Client: The target is thioredoxin from Sandaracinus amylolyticus: MTKHLISVDDLGFDVDVLGSELPVLVEATSRWCGPCRAQHVILERIAAQLAGRVRVVLLDIEQAPVTTVRLGIRGTPTIMLFAGGREIARQTGLTPETIVRRMIEPALAA

The starting design is an 87-residue minibinder: NKPTLEEILERLVEVARENGIKMGIYNRNEDGLYVVEVEGKAVKLTEEQLREVTGVDEAGELTDEEYLRIIEKFKKLSEEAYRAANQ

Structure prediction before any mutation:
């Protein structure tokens, strides 16, 4: 199910997300989150189609409690776009593919 | 085959978007309750309540019209929850 999705935790977030040269799309997720399973399918599709242009990662709120608090994540899924070491967009809740693509577009435009 | 809850939730959000209805579905970190937000008003539901409103345990494949009826149920519930919270 998650062939193109990499998990990050509190130890890896700064390097793999904030330090990335590519834009990073982060899904805050949880093991028992029903809507997250639907979100994963959407994000796998995007990750496959935009390989090399955006990184897509999962942040498990139970495995990354420090980062969850730092980012103010209150529910799952939460979709966040990071570029240049900063969060530049956020959508709370199950987010349709078209909206996720619209979030990403400004970071791909150049 | 019978859709999963996850498949129904994905279709609900997509059908809402196609019809210009703002709808959000997520689980709260604090208690794991589902939150369904329709047009800015939210209702908190257990999974059992969510299954009941969607009819997932009785559903075969649903039409877009049936999804719209389910969206209207969530809209009514969220409006009722909003009024109760402001009383």
């Amino acid at each position: 199910m998650t062939k193109h999705l990499i998990s990050v935790d509190d130890l890896g977030f700064d390097v793999d997300v904030l330090g990335s040269e590519l834009p990073v799309l982060v899904e805050a997720t949880s093991r028992w989150c029903g809507p997250c399973r639907a979100q994963h399918v959407i994000l796998e599709r995007i990750a496959a189609q935009l390989a090399g242009r955006v990184r897509v990662v999962l942040l498990d709120i139970e495995q990354a409690p420090v980062t969850t608090v730092r980012l103010g994540i209150r529910g799952t899924p939460t979709i966040m776009l990071f570029a240049g070491g900063r969060e530049i967009a956020r959508q709370t809740g199950l987010t349709p593919e078209t909206i996720v693509r619209r979030m990403i577009e400004p970071a791909l435009a150049a | 085959n019978k859709p999963t809850l996850e498949e129904i939730l994905e279709r609900l959000v997509e059908v809402a978007r196609e019809n210009g209805i703002k709808m959000g579905i997520y689980n709260r970190n604090e208690d794991g309750l589902y939150v369904v937000e329709v047009e800015g008003k939210a209702v908190k539901l257990t999974e059992e309540q969510l299954r009941e409103v969607t009819g997932v345990d009785e559903a075969g494949e649903l039409t877009d019209e049936e999804y719209l009826r389910i969206i209207e149920k969530f809209k009514k519930l969220s409006e009722e929850a909003y009024r109760a919270a402001n009383q």

Consultant: Every structure and outcome here is a computational prediction, not a laboratory measurement.

Client: How does the binder edit I25W affect binding to the target?

Consultant: Unfavourably: predicted binding suffers. I25, in the binder's first strand, makes a backbone hydrogen bond with target L94. With tryptophan there, the binder cannot be placed reliably. The large ring may not fit where the two backbones meet.

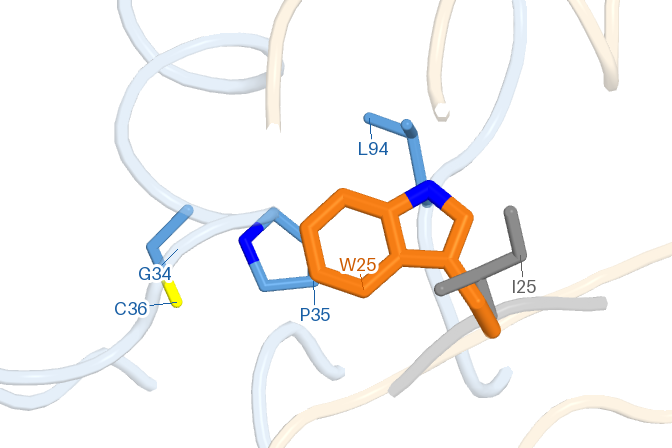
I25W is laid onto the earlier design's pose near target P35 and L94, with the old side chain gray, the new one orange and target residues blue. The close-ups each come from a single predicted structure, whose polar contacts are dashed; a bond that most other predictions lack is treated as absent in the text.

Client: What does V13F do to affinity?

Consultant: Predicted affinity decreases. V13, in the binder's first helix, rests against target L94 and P96, whereas this candidate has no dependable binding position. Phenylalanine is also hydrophobic, so size or shape is the likelier problem.

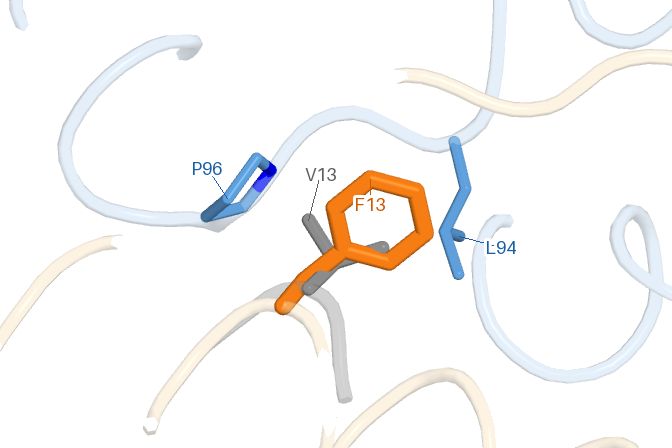
V13F is shown with target L94 and P96.

Client: What is the net effect of N29W?

Consultant: A net loss in modelled binding. N29, in a binder loop, touches target I61 and R74, hydrogen-bonds to the backbone of I73 and G75, and pairs its own backbone with that of R74. Tryptophan leaves the binding arrangement uncertain, perhaps because it is too bulky for this target loop.

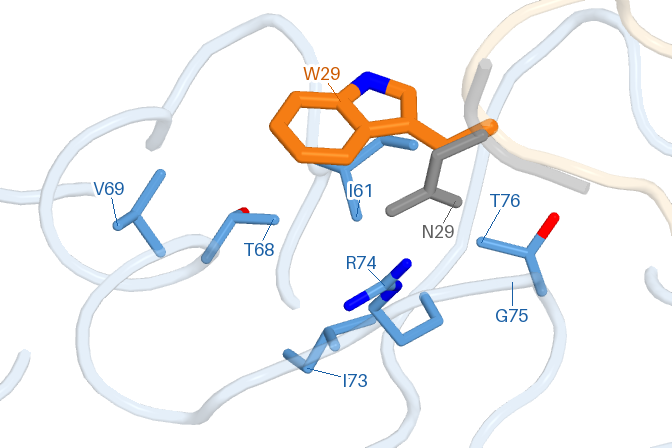
N29W is shown with target I61, I73, R74 and G75.

Client: Would V13L be expected to raise or lower binding?

Consultant: It is predicted to lower it. Valine's contact with target L94 and P96 again gives way to an unreliable placement. Leucine is only one carbon larger, which suggests that valine's compact shape matters.

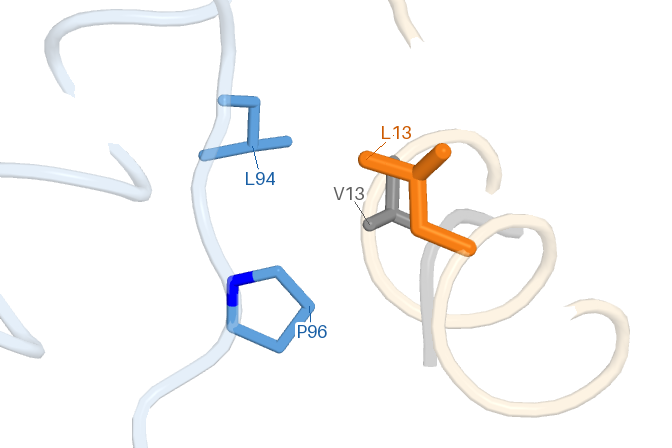
V13L is shown beside target L94 and P96.

Client: Does V13Y reduce how well the binder holds on?

Consultant: Yes, the predicted hold is reduced. There is no trustworthy arrangement to compare with valine's fit against target L94 and P96. As with phenylalanine and leucine, excess bulk is a plausible cause.

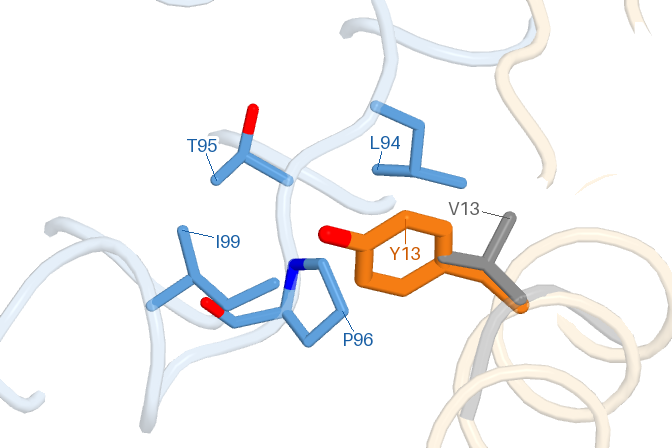
V13Y is laid onto the earlier design's pose near target L94, P96 and I99.

Client: Is modelled binding impaired by N29V?

Consultant: Not at all; it is predicted to be greatly enhanced. Valine gives up asparagine's hydrogen bonds to target I73 and G75 but keeps the backbone bond with R74, and nestles against I61, I73, R74 and G75. A small hydrophobic side chain appears to suit the two isoleucines better than an amide does. This candidate becomes the best design so far.

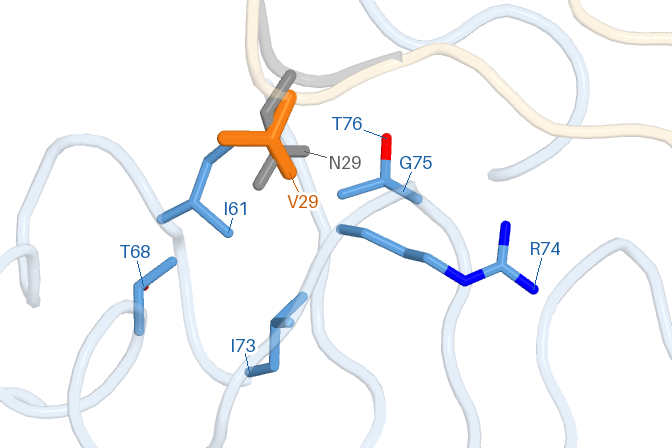
N29V is shown with target I61, I73, R74 and G75.

Client: On that background, how would you characterise E10D?

Consultant: Very unfavourable: computed binding suffers badly. E10, in the binder's first helix, only grazes target A38, I42 and L94, yet with aspartate the binder finds no convincing position. Such light contacts do not explain so large a loss, though aspartate's poorer fit to helices could contribute.

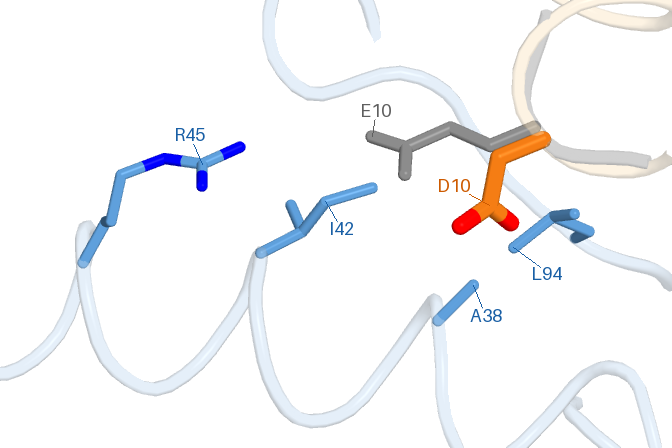
E10D is laid onto the earlier design's pose near target A38, I42, R45 and L94.

Client: How does affinity respond to V29E?

Consultant: Predicted affinity falls sharply. Valine's fit against target I61, I73, R74 and G75 is replaced by an uncertain arrangement. Burying a negative charge beside the isoleucines is probably costly, even with an arginine nearby.

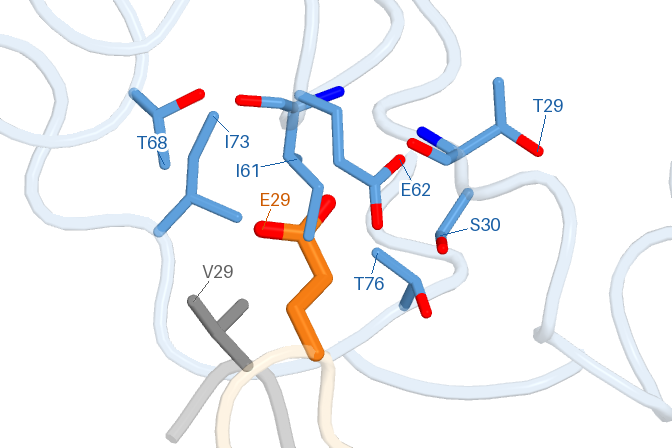
V29E is laid onto the earlier design's pose near target I61, E62 and I73.

Client: What is the net effect of adding E6W to the best design so far?

Consultant: A net loss in predicted binding. E6, in the binder's first helix, lies against target R37 and forms a salt bridge with it. Tryptophan touches target G34 and P35 instead, and binder R17 loses contact with target P96. The ring's contacts apparently do not make up for these losses.

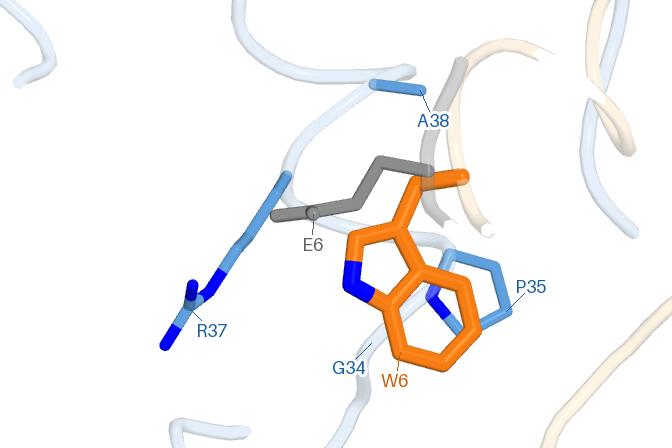
E6W is shown with target G34, P35 and R37.

Client: Would R28S be expected to raise or lower binding?

Consultant: It is expected to raise it, and the edit is carried forward with N29V. At this position in the binder's first strand, arginine and serine both just brush target R74 and G75, so the contacts do not explain the gain. Removing a positive charge near R74 is one possibility.

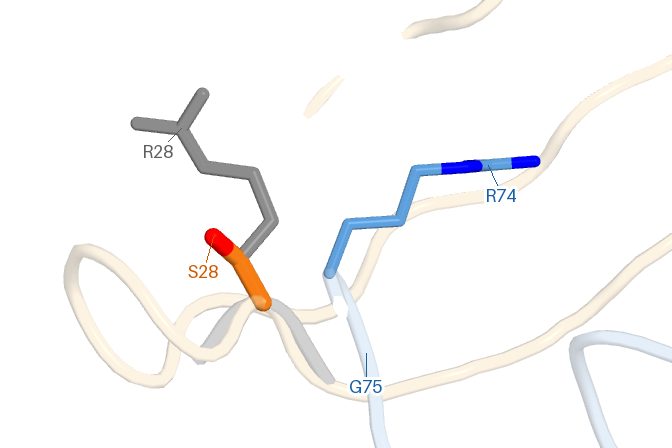
R28S is shown with target R74 and G75.

Client: Does V29W loosen the binder's hold?

Consultant: Yes, the modelled hold is much reduced. Tryptophan keeps the backbone bond with target R74, still touches I61 and R74, and reaches T68, but loses valine's contacts with I73 and G75. Fitting closely into this loop seems to matter more than offering a large hydrophobic surface.

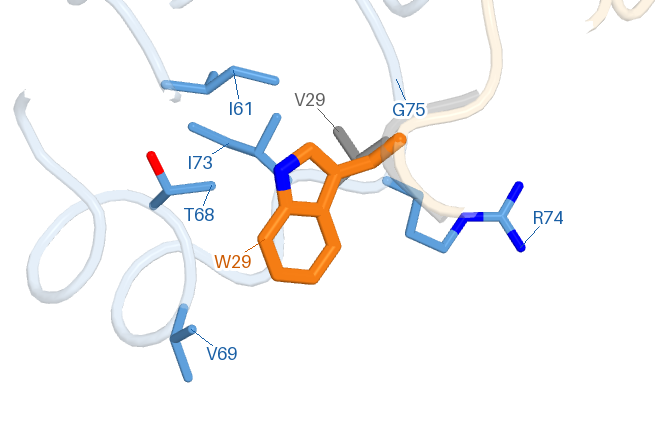
V29W is shown with target I61, T68, I73, R74 and G75.

Client: Is E10L expected to impair binding?

Consultant: No, predicted binding is enhanced. Where glutamate skimmed the surface, leucine settles against target I42, L94 and P96, a nonpolar patch that probably prefers a hydrocarbon partner. Binder E6 also gains contact with target G34, and binder E14 with target P96. The best design so far now carries E10L+R28S+N29V.

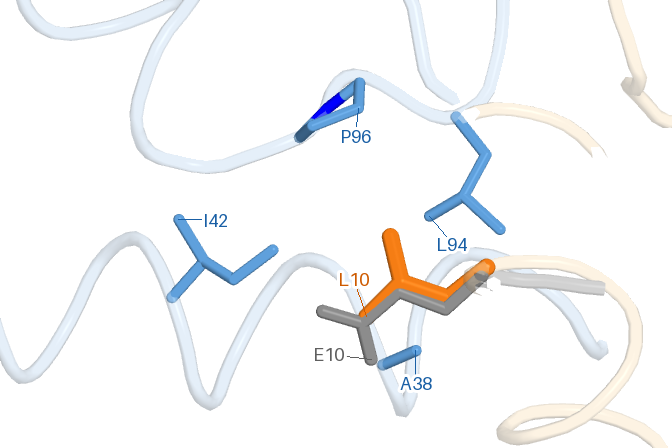
E10L is shown with target A38, I42, L94 and P96.

Client: How would you describe the effect of N27F?

Consultant: Strongly unfavourable: predicted binding suffers greatly. N27, in the binder's first strand, hydrogen-bonds through its side chain to the backbone of target G34, and through its backbone to target T76. Phenylalanine keeps only the latter bond. Binder Y26 also loses contact with target G93, and binder V29 with target I73, suggesting that the ring unsettles its neighbours.

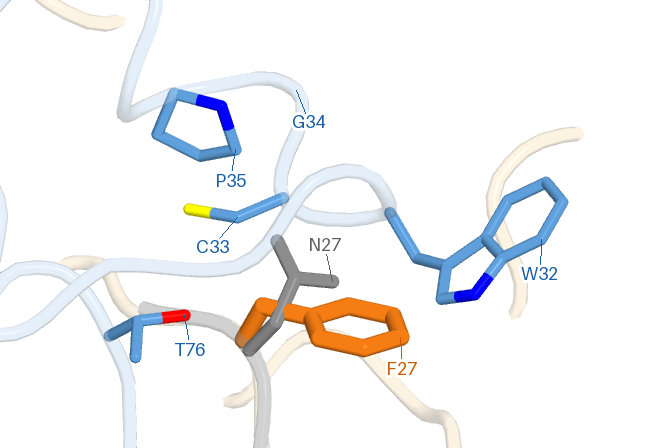
N27F is shown with target W32, G34 and T76.

Client: What happens to affinity with L10Q?

Consultant: Computed affinity decreases. Leucine's close fit with target I42, L94 and P96 becomes a glancing contact with A38, I42 and L94, and binder E6 loses contact with target G34. Glutamine sits much as glutamate did, so leucine's advantage probably lies in its hydrophobic surface, beyond simply lacking a charge.

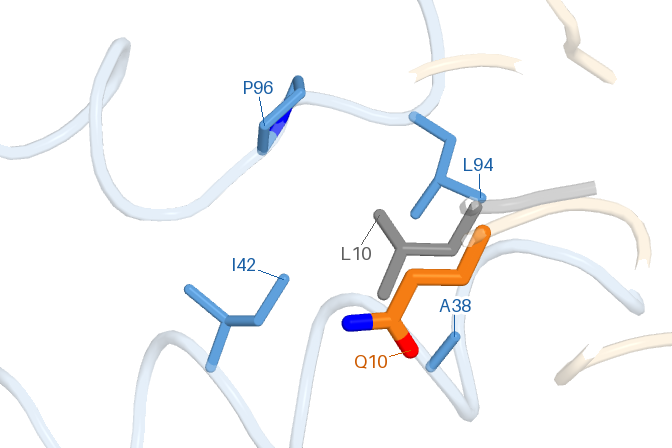
L10Q is shown with target A38, I42, L94 and P96.

Client: What is the net result of N27K?

Consultant: A net loss in expected binding. The backbone bond with target T76 remains, but lysine hydrogen-bonds to the backbone of target W32 instead of G34, and binder V29 loses contact with target I61. The short amide seems to fit here in a way that neither a long amine nor a ring reproduces.

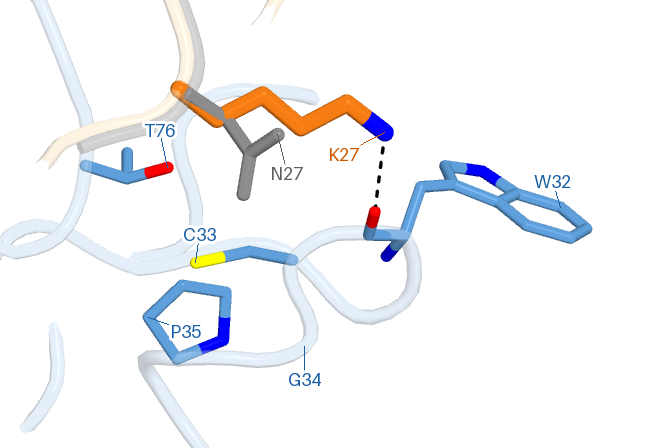
N27K is shown with target W32, G34 and T76.

Client: Relative to the best design so far, is I25E predicted to raise or lower binding?

Consultant: It is predicted to lower it greatly. The backbone bond with target L94 survives, while binder V29 loses contact with target I73. That hardly accounts for the size of the loss. A charge may be poorly tolerated near nonpolar L94, or isoleucine may support the strand better than either glutamate or tryptophan.

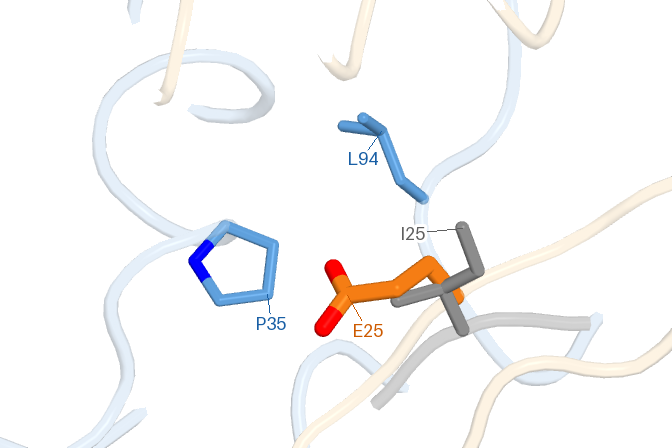
I25E is shown with target P35 and L94.

Client: Does E6Y reduce the binder's hold?

Consultant: Yes, the predicted hold is reduced. Tyrosine keeps contact with target G34 and adds P35, but gives up both the contact and the salt bridge with R37. This mirrors tryptophan and suggests that the charge pair is worth more than an aromatic ring here.

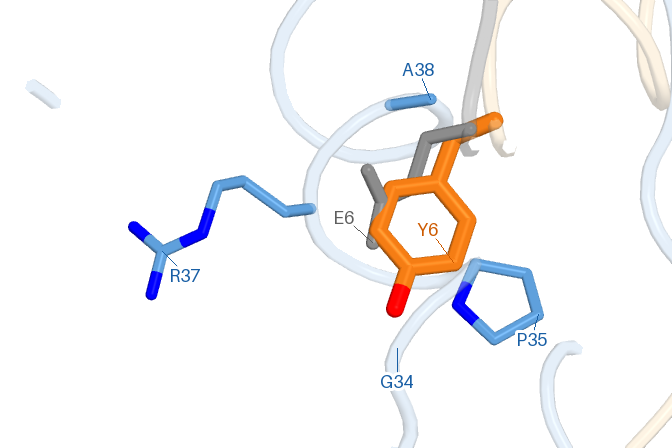
E6Y is shown with target G34, P35 and R37.

Client: Which candidate is best overall?

Consultant: The one carrying E10L+R28S+N29V, which has a confidently modelled interface and is predicted to bind far better than the start: NKPTLEEILLRLVEVARENGIKMGIYNSVEDGLYVVEVEGKAVKLTEEQLREVTGVDEAGELTDEEYLRIIEKFKKLSEEAYRAANQ

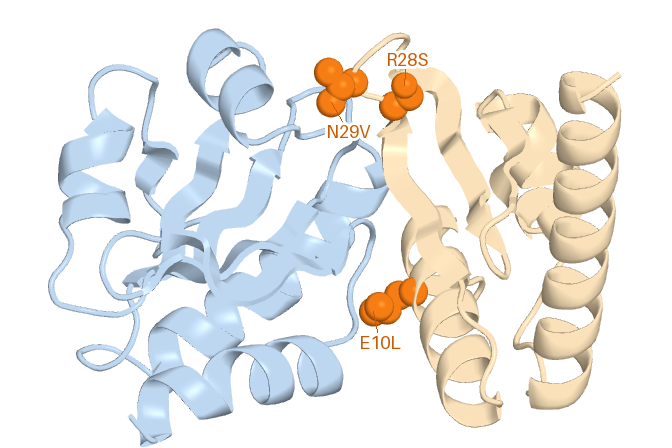
The whole final complex is shown with the target pale blue, the binder pale orange and the side chains of E10L+R28S+N29V as orange spheres.

Client: What does this target want from a binder?

Consultant: The predictions favour a strand and loop held by backbone hydrogen bonds, from binder positions 25, 27 and 29 to target L94, T76 and R74 respectively. Along that stretch, they favour isoleucine at 25, asparagine at 27 to reach target G34, serine over arginine at 28, and especially a compact hydrophobic valine at 29 against target I61 and I73.

On the binder's helix, they favour glutamate at 6 to pair with target R37, leucine at 10 to cover target I42, L94 and P96, and a small valine at 13 beside P96. Binder E14, R17, Y26 and Y34 also touch the target, but no candidate tests them.

They disfavour aromatic rings at binder positions 6, 13, 25, 27 and 29, acidic side chains at 10, 25 and 29, glutamine at 10, leucine at 13 and lysine at 27. Overall, they favour modestly sized hydrophobic side chains on the nonpolar patches, with the salt bridge and backbone pairing kept intact.